The ATP-binding biotin transport protein BioM poses a mixed chemical problem: a binder must cover greasy side chains while satisfying the charges and backbone groups between them.

Target sequence: MIEITKASLIKNERTILSDISVKLTESRVGIIGHNGSGKSSFAKLLNGLEPCATGQVRVGGADISKHRARVGFVFQNPDNQLVMPLVEEDIAFGLKKSGLSKSEINDRSDALLKKFGLAHLRERLTHELSGGEKQLIALIGVLIMQPEHIILDEPTTLLDLRNRAILLAMLDKLEQQLIIVSHDLDLMAQMDRLLLIHEGRLHADGDPSQIIATYRDLSV

Starting minibinder: MTREELRAHAEEHVSRVRQRVFMGQLPLTDDEFAQPVYDYLVVYLGGLTPEQKELLAELIKEVMKEQ

Computed backbone of the complex, before any changes:
Amino acid sequence: MIEITKASLIKNERTILSDISVKLTESRVGIIGHNGSGKSSFAKLLNGLEPCATGQVRVGGADISKHRARVGFVFQNPDNQLVMPLVEEDIAFGLKKSGLSKSEINDRSDALLKKFGLAHLRERLTHELSGGEKQLIALIGVLIMQPEHIILDEPTTLLDLRNRAILLAMLDKLEQQLIIVSHDLDLMAQMDRLLLIHEGRLHADGDPSQIIATYRDLSV
Amino acid sequence: MTREELRAHAEEHVSRVRQRVFMGQLPLTDDEFAQPVYDYLVVYLGGLTPEQKELLAELIKEVMKEQ
């Protein structure tokens, strides 16, 4: 369980998020809000990428600052995620110091790629993948680390219909808690719970249909 | 490609690797960052001369000390 207690976030002397308190227990949680609302900063608060100025973020009862590995993060721009030249290198890199043999690491990488129909990308160069392919591979690189929670920042925005369907099918098979920041309202309607971030605050929290209606009302 | 352009690429990719290490997603210590950054950028930029590769390696180390 990820819990935020009275958190604020300040960047460049500007308050980005104020007085956020929430406990995230549901299997599938969506975060929506307009551009400039602070929704992406909220996502980075949850995994400790951006530390709160006041308050606390906890995972499993422990401060996130010492437990960031329990919360995986998939960036909106996959070019910010992929750090190795080859797909097989990038997805396996987190296991380099795991104590697993090279054969065991290869077996895990191959199993994940095969499970999701991505084995054909294994020997491709990461920078030559399509944006959609990059996003799918970025998710594989997070999954291989076996985090308890996964935050996805705008995961469908750059995807065509085919890669969107592949991504959603991947997410549907995951046992991890998923926390998804998106304005893809068809996806958000299928979440267990939605948080609406507005002007740096948790404006609304609850049932997807009600929260989406509130979001549309704020859009004018 | 100019020294300034190579340095900008080094800064950007060092920052990306550091982010993932900070999140506990990459098992790298500070002295291990240079090689992954170099390997990626040599492939990403393509067509670097031997002199530009040497300069890139030097710039990566400089950026890592500053960040």
């Amino acid at each position: 369980m990820i819990e935020i207690t009275k958190a604020s976030l300040i960047k460049n002397e500007r308050t980005i998020l104020s007085d956020i308190s929430v406990k995230l227990t549901e299997s599938r949680v969506g975060i929506i809000g307009h551009n400039g609302s602070g929704k992406s900063s909220f996502a980075k608060l949850l995994n400790g990428l951006e530390p709160c100025a006041t308050g606390q973020v906890r995972v499993g009862g422990a401060d996130i600052s010492k437990h960031r590995a329990r919360v995986g993060f998939v960036f909106q721009n996959p070019d910010n995620q992929l750090v190795m030249p080859l797909v097989e290198e990038d997805i396996a890199f987190g296991l380099k110091k795991s104590g697993l043999s090279k054969s065991e690491i290869n077996d895990r990488s191959d199993a994940l790629l095969k499970k999701f129909g991505l084995a054909h990308l294994r020997e491709r160069l990461t920078h030559e993948l399509s944006g959609g392919e990059k996003q799918l591979i970025a998710l594989i690189g997070v999954l291989i680390m076996q985090p308890e929670h996964i935050i996805l920042d705008e995961p469908t925005t750059l995807l065509d219909l085919r890669n969107r369907a592949i991504l959603l099918a991947m997410l549907d098979k995951l046992e991890q808690q998923l926390i998804i920041v998106s304005h893809d309202l068809d996806l958000m309607a299928q979440m267990d719970r939605l948080l609406l971030i507005h002007e740096g605050r948790l404006h609304a929290d609850g049932d997807p249909s009600q929260i989406i209606a509130t979001y549309r009302d704020l859009s004018v | 490609m100019t020294r300034e352009e190579l340095r900008a690429h080094a800064e950007e990719h060092v920052s990306r690797v550091r982010q993932r290490v900070f999140m506990g997603q990459l098992p790298l210590t500070d002295d291990e960052f240079a090689q992954p950054v170099y390997d990626y950028l040599v492939v990403y930029l393509g067509g670097l001369t031997p002199e530009q590769k040497e300069l890139l390696a030097e710039l990566i180390k400089e950026v890592m000390k500053e960040q």

All structures and binding effects here are computed estimates that await experimental testing. Binder residues are identified by position, while names such as V83 always belong to the target. Each mutant is compared with the template, the best design so far.

What does F to Y at position 22 do, where the first helix rests a ring against L49 and R68?

Result: The mutant scores level with the template and is not kept. Tyrosine retains both contacts and hydrogen-bonds to R68, without evident benefit.

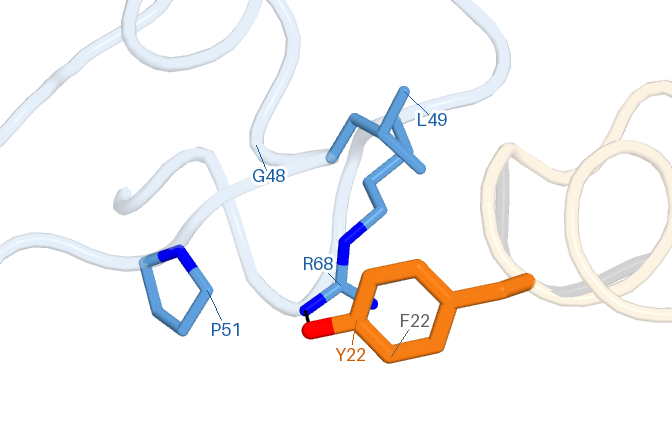
F (gray) to Y (orange) at position 22, with target residues L49 and R68 in blue. Only one of the repeated predictions is pictured each time, with dashes for its possible hydrogen bonds; the text counts only contacts that most of the models share.

What about R to A at position 16, V to A at 17, P to Y at 27 and Y to R at 40? The originals touch, respectively, D79 and N80; V83; G94 and K97; and V83 and M84.

Result: The modelled interaction holds steady, and the template stays. Positions 16 and 27 lose hydrogen bonds, perhaps offset by the new arginine, which pairs with D79 and hydrogen-bonds to L82 and T126.

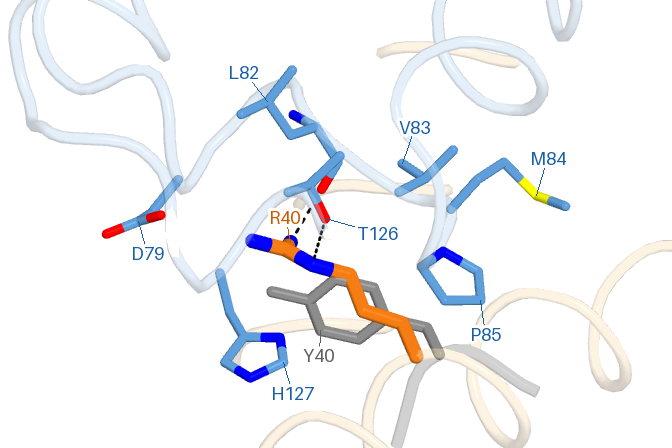
Y to R at position 40, with D79, L82 and T126.

Positions 13 and 20 hydrogen-bond to the backbones of V83 and Q81, while loop positions 26 and 27 cover F93, G94 and K97. What follows from H to L at 13, R to N at 20, L to F at 26 and P to L at 27?

Result: This mutant scores far below the template and cannot be placed reliably. Lost backbone bonds may contribute, but no replacement is isolated.

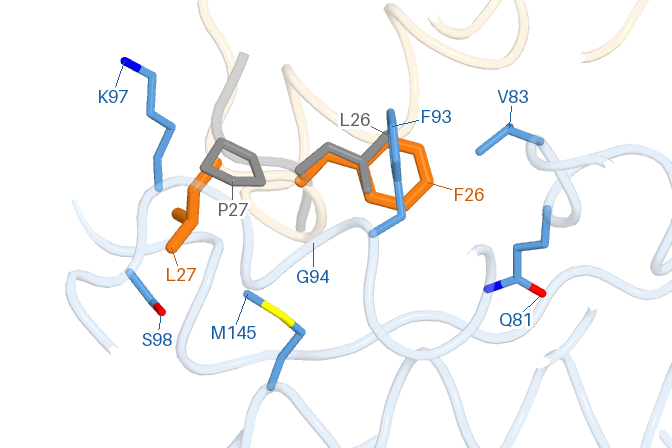
P to L at position 27 and L to F at 26, with F93 and K97.

On the second helix, position 40 lies against V83 and M84. How does Y to N fare there?

Result: The modelled interaction gets weaker. Asparagine hydrogen-bonds to the V83 backbone but loses M84, suggesting that reach matters more than one extra bond.

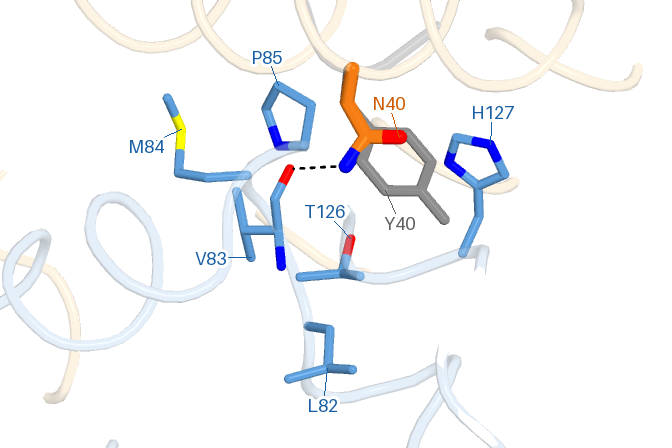
Y to N at position 40, with V83 and M84.

What happens with R to F at position 20, M to E at 23, Q to N at 25 and E to L at 32? Position 20 bonds to Q81, 23 nestles against L49, F73 and F75, 25 skims the surface, and 32 pairs with K97.

Result: The mutant scores below the template. Phenylalanine reaches F93, but the Q81 bond, K97 salt bridge and methionine packing disappear. Glutamate probably suits that greasy patch poorly.

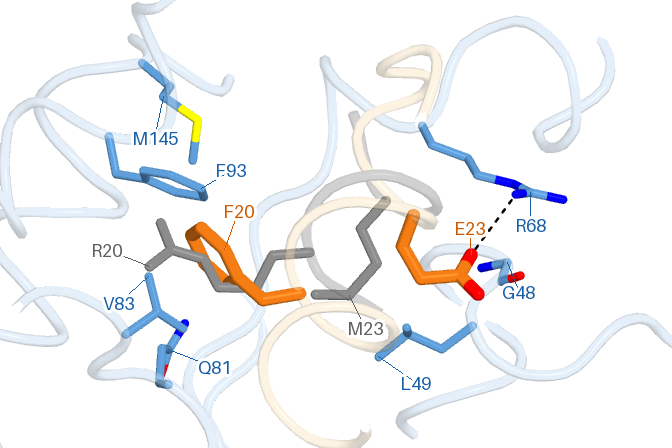
M to E at position 23 and R to F at 20, with L49, Q81 and F93.

How about H to F at position 13, Q to M at 19, M to F at 23 and L to F at 28? Position 13 bonds to V83, 19 and 23 share L49 and F75, and 28 meets F93.

Result: A weaker modelled interaction follows. Position 13 loses its hydrogen bond, 23 retains only F73, and 28 has no lasting contact. Rigid rings may fit these spots less well.

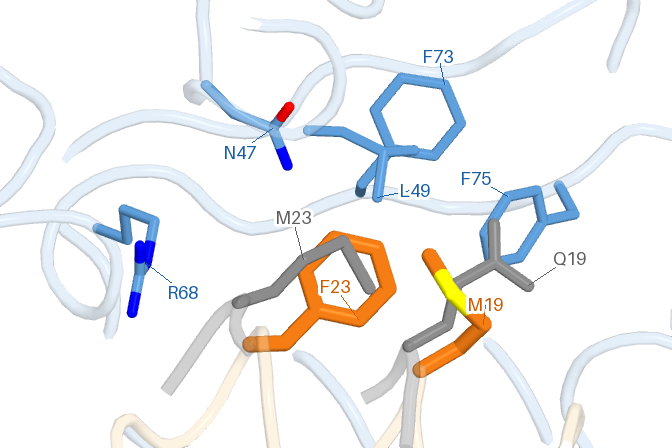
M to F at position 23 and Q to M at 19, with L49, F73 and F75.

What if the ring against L49 and R68 is exchanged alone, F to M at position 22?

Result: The mutant scores far above the template and takes its place. Methionine gives up that packing, but its backbone hydrogen-bonds to R68, and the arginine at 20 gains V83, D90 and F93. The helix may be settling differently.

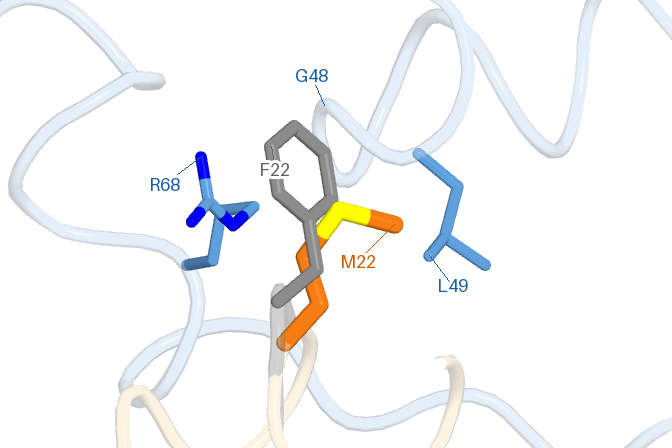
F to M at position 22, with L49 and R68.

Position 20 now forms a salt bridge with D90, 22 bonds to R68, 26 covers F93 and G94, and 39 touches P85. What comes of R to Y at 20, M to L at 22, L to W at 26 and D to I at 39?

Result: The modelled interaction gets much weaker. Tyrosine meets F93 and G94 but abandons Q81 and D90. The other replacements preserve their contacts, making arginine's loss the likeliest cause.

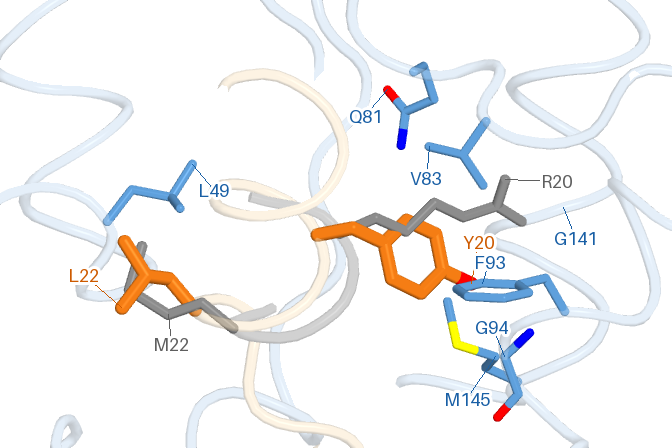
R to Y at position 20 and M to L at 22, with L49, Q81 and F93.

Where do V to S at position 17, R to A at 20, L to V at 28 and V to F at 43 lead? Their current partners include, respectively, V83; Q81 and D90; K97; and P85 and L125.

Result: The score falls far below the template's. Positions 17 and 43 keep their partners and 28 shifts to F93, but alanine cannot supply arginine's polar bonds, probably the main cost.

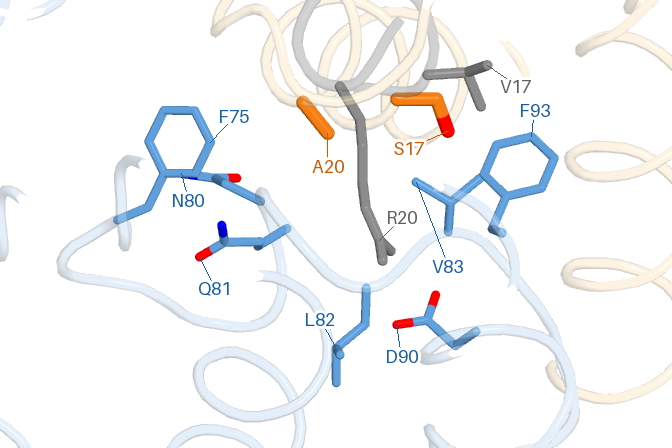
R to A at position 20 and V to S at 17, with Q81, V83 and D90.

Loop position 25 hydrogen-bonds to the backbones of S65 and R68. What does Q to E do there?

Result: The score hardly moves, so the template stands. Glutamate lies against H67 and R68 and bonds to the A69 backbone, apparently an even trade.

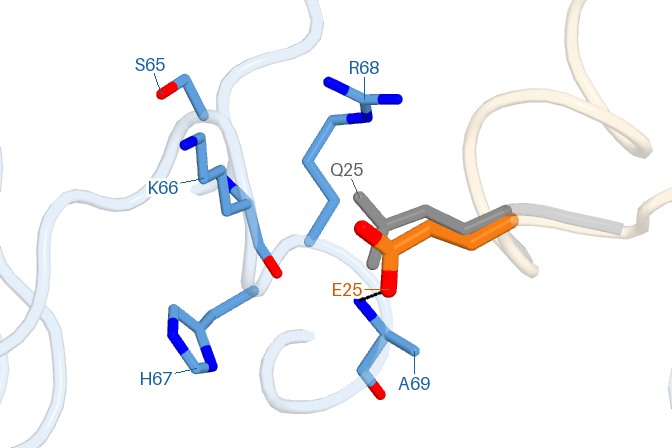
Q to E at position 25, with H67, R68 and A69.

What about combining R to K at position 16, M to F at 22, Q to E at 25 and P to A at 36? The outgoing residues contact, respectively, D79 and N80; R68; S65 and R68; and M84 and F93.

Result: The modelled interaction gets stronger, and all four replacements enter the template. Lysine preserves arginine's contacts, phenylalanine regains its packing while keeping the R68 backbone bond, glutamate forms a salt bridge with R68, and alanine only grazes the target. Fuller engagement of R68 may help, though no replacement earns sole credit. Phenylalanine's return suggests that the preference at 22 depends on context.

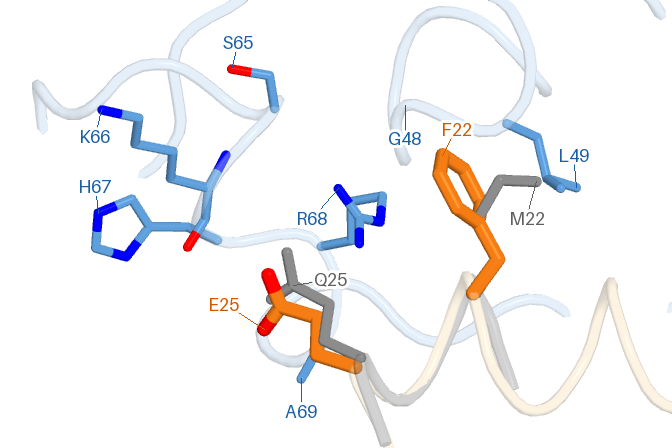
Q to E at position 25 and M to F at 22, with L49, H67 and R68.

Position 19 leans on F75 from the first helix. How does Q to K fare?

Result: It scores about the same and is set aside. Lysine only brushes L49 and F75, so glutamine's packing seems to contribute little.

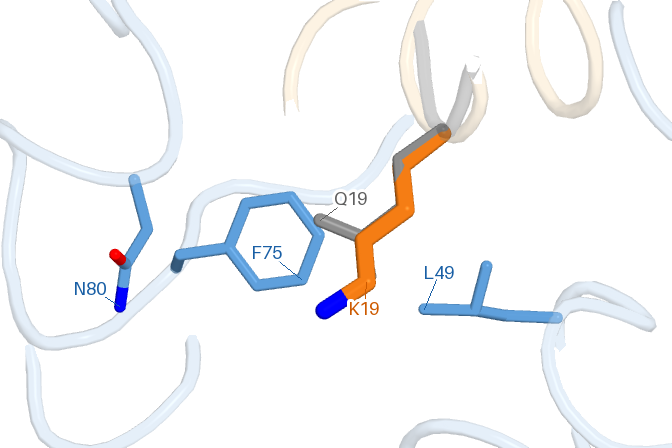
Q to K at position 19, with L49 and F75.

And L to Y at position 28, where the loop meets F93 and K96?

Result: The modelled interaction is essentially unchanged, and leucine stays. Tyrosine keeps both partners and bonds to the F93 backbone, perhaps merely replacing a bond to water.

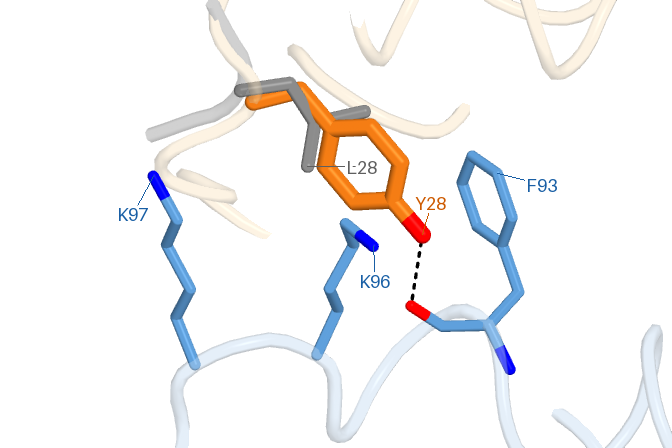
L to Y at position 28, with F93 and K96.

Position 25 touches H67 and pairs with R68. What does E to Q do?

Result: The mutant roughly ties with the template, which keeps glutamate. Glutamine bonds to the R68 and A69 backbones instead, suggesting that the salt bridge is dispensable.

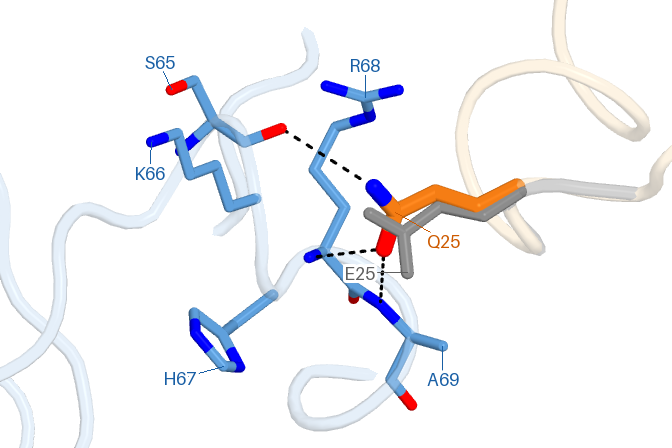
E to Q at position 25, with R68 and A69.

What follows from K to H at position 16, Q to N at 19, R to M at 20 and Y to V at 40? Their present partners include, respectively, D79; F75; Q81 and D90; and V83 through P85.

Result: This mutant scores far below the template, with no dependable bound arrangement. Losing arginine's bonds and tyrosine's reach is a plausible cause, but there are no contacts to confirm it.

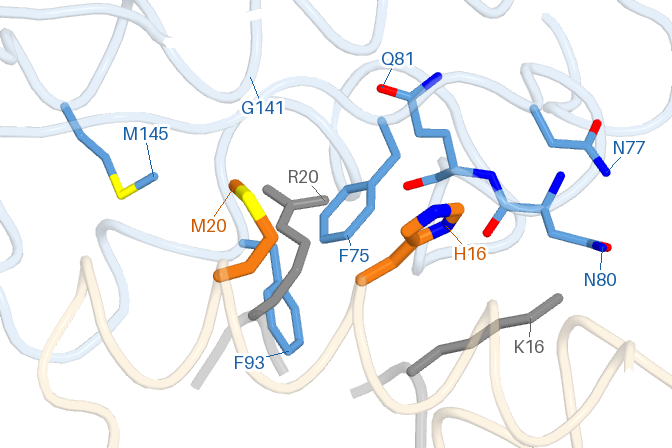
R to M at position 20 and K to H at 16, with N80, Q81 and F93.

What about K to N at position 16, Q to F at 19, R to G at 20 and E to D at 25? The first three have the partners just described, and 25 pairs with R68.

Result: The modelled interaction gets far weaker. The D79 bond and R68 salt bridge survive, and phenylalanine spreads across L49, F73, F75 and Q81. Glycine, however, loses arginine's network and may loosen the helix, probably outweighing that packing.

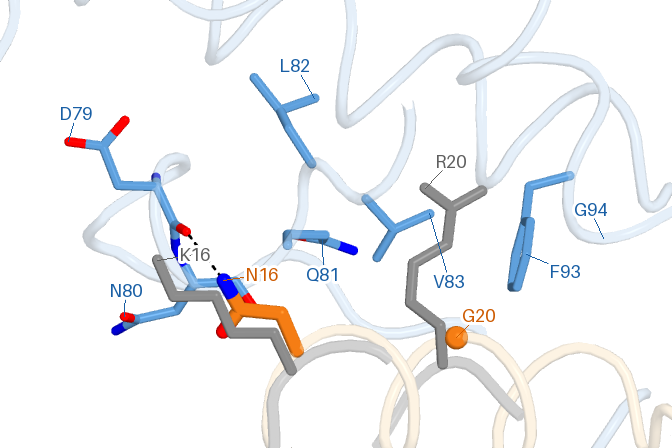
R to G at position 20 and K to N at 16, with D79, Q81 and F93.

The best design overall carries R to K at position 16, Q to E at 25 and P to A at 36, with phenylalanine restored at 22. It scores far above the start, with a confidently predicted interface.

Final sequence: MTREELRAHAEEHVSKVRQRVFMGELPLTDDEFAQAVYDYLVVYLGGLTPEQKELLAELIKEVMKEQ

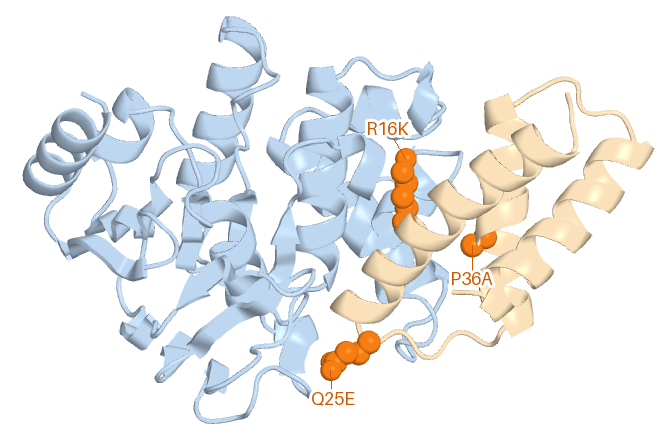
The final complex, with the target pale blue, the binder pale orange and side chains that differ from the start as orange spheres.

The predictions favor arginine at position 20, linking Q81 and D90 while lying against V83 and F93. Every mutant lacking it scores lower, although each also carries other replacements. They also favor flexible, greasy methionine at 23 against L49, F73 and F75, hydrogen-bonding histidine at 13, and a long side chain at 40 spanning V83 to P85. Position 22 takes methionine or phenylalanine depending on context, with its backbone bonded to R68, and 25 accepts glutamine or glutamate. They argue against shortening position 40, tentatively against charge or a ring at 23, and against expecting an extra hydrogen bond alone to improve the design.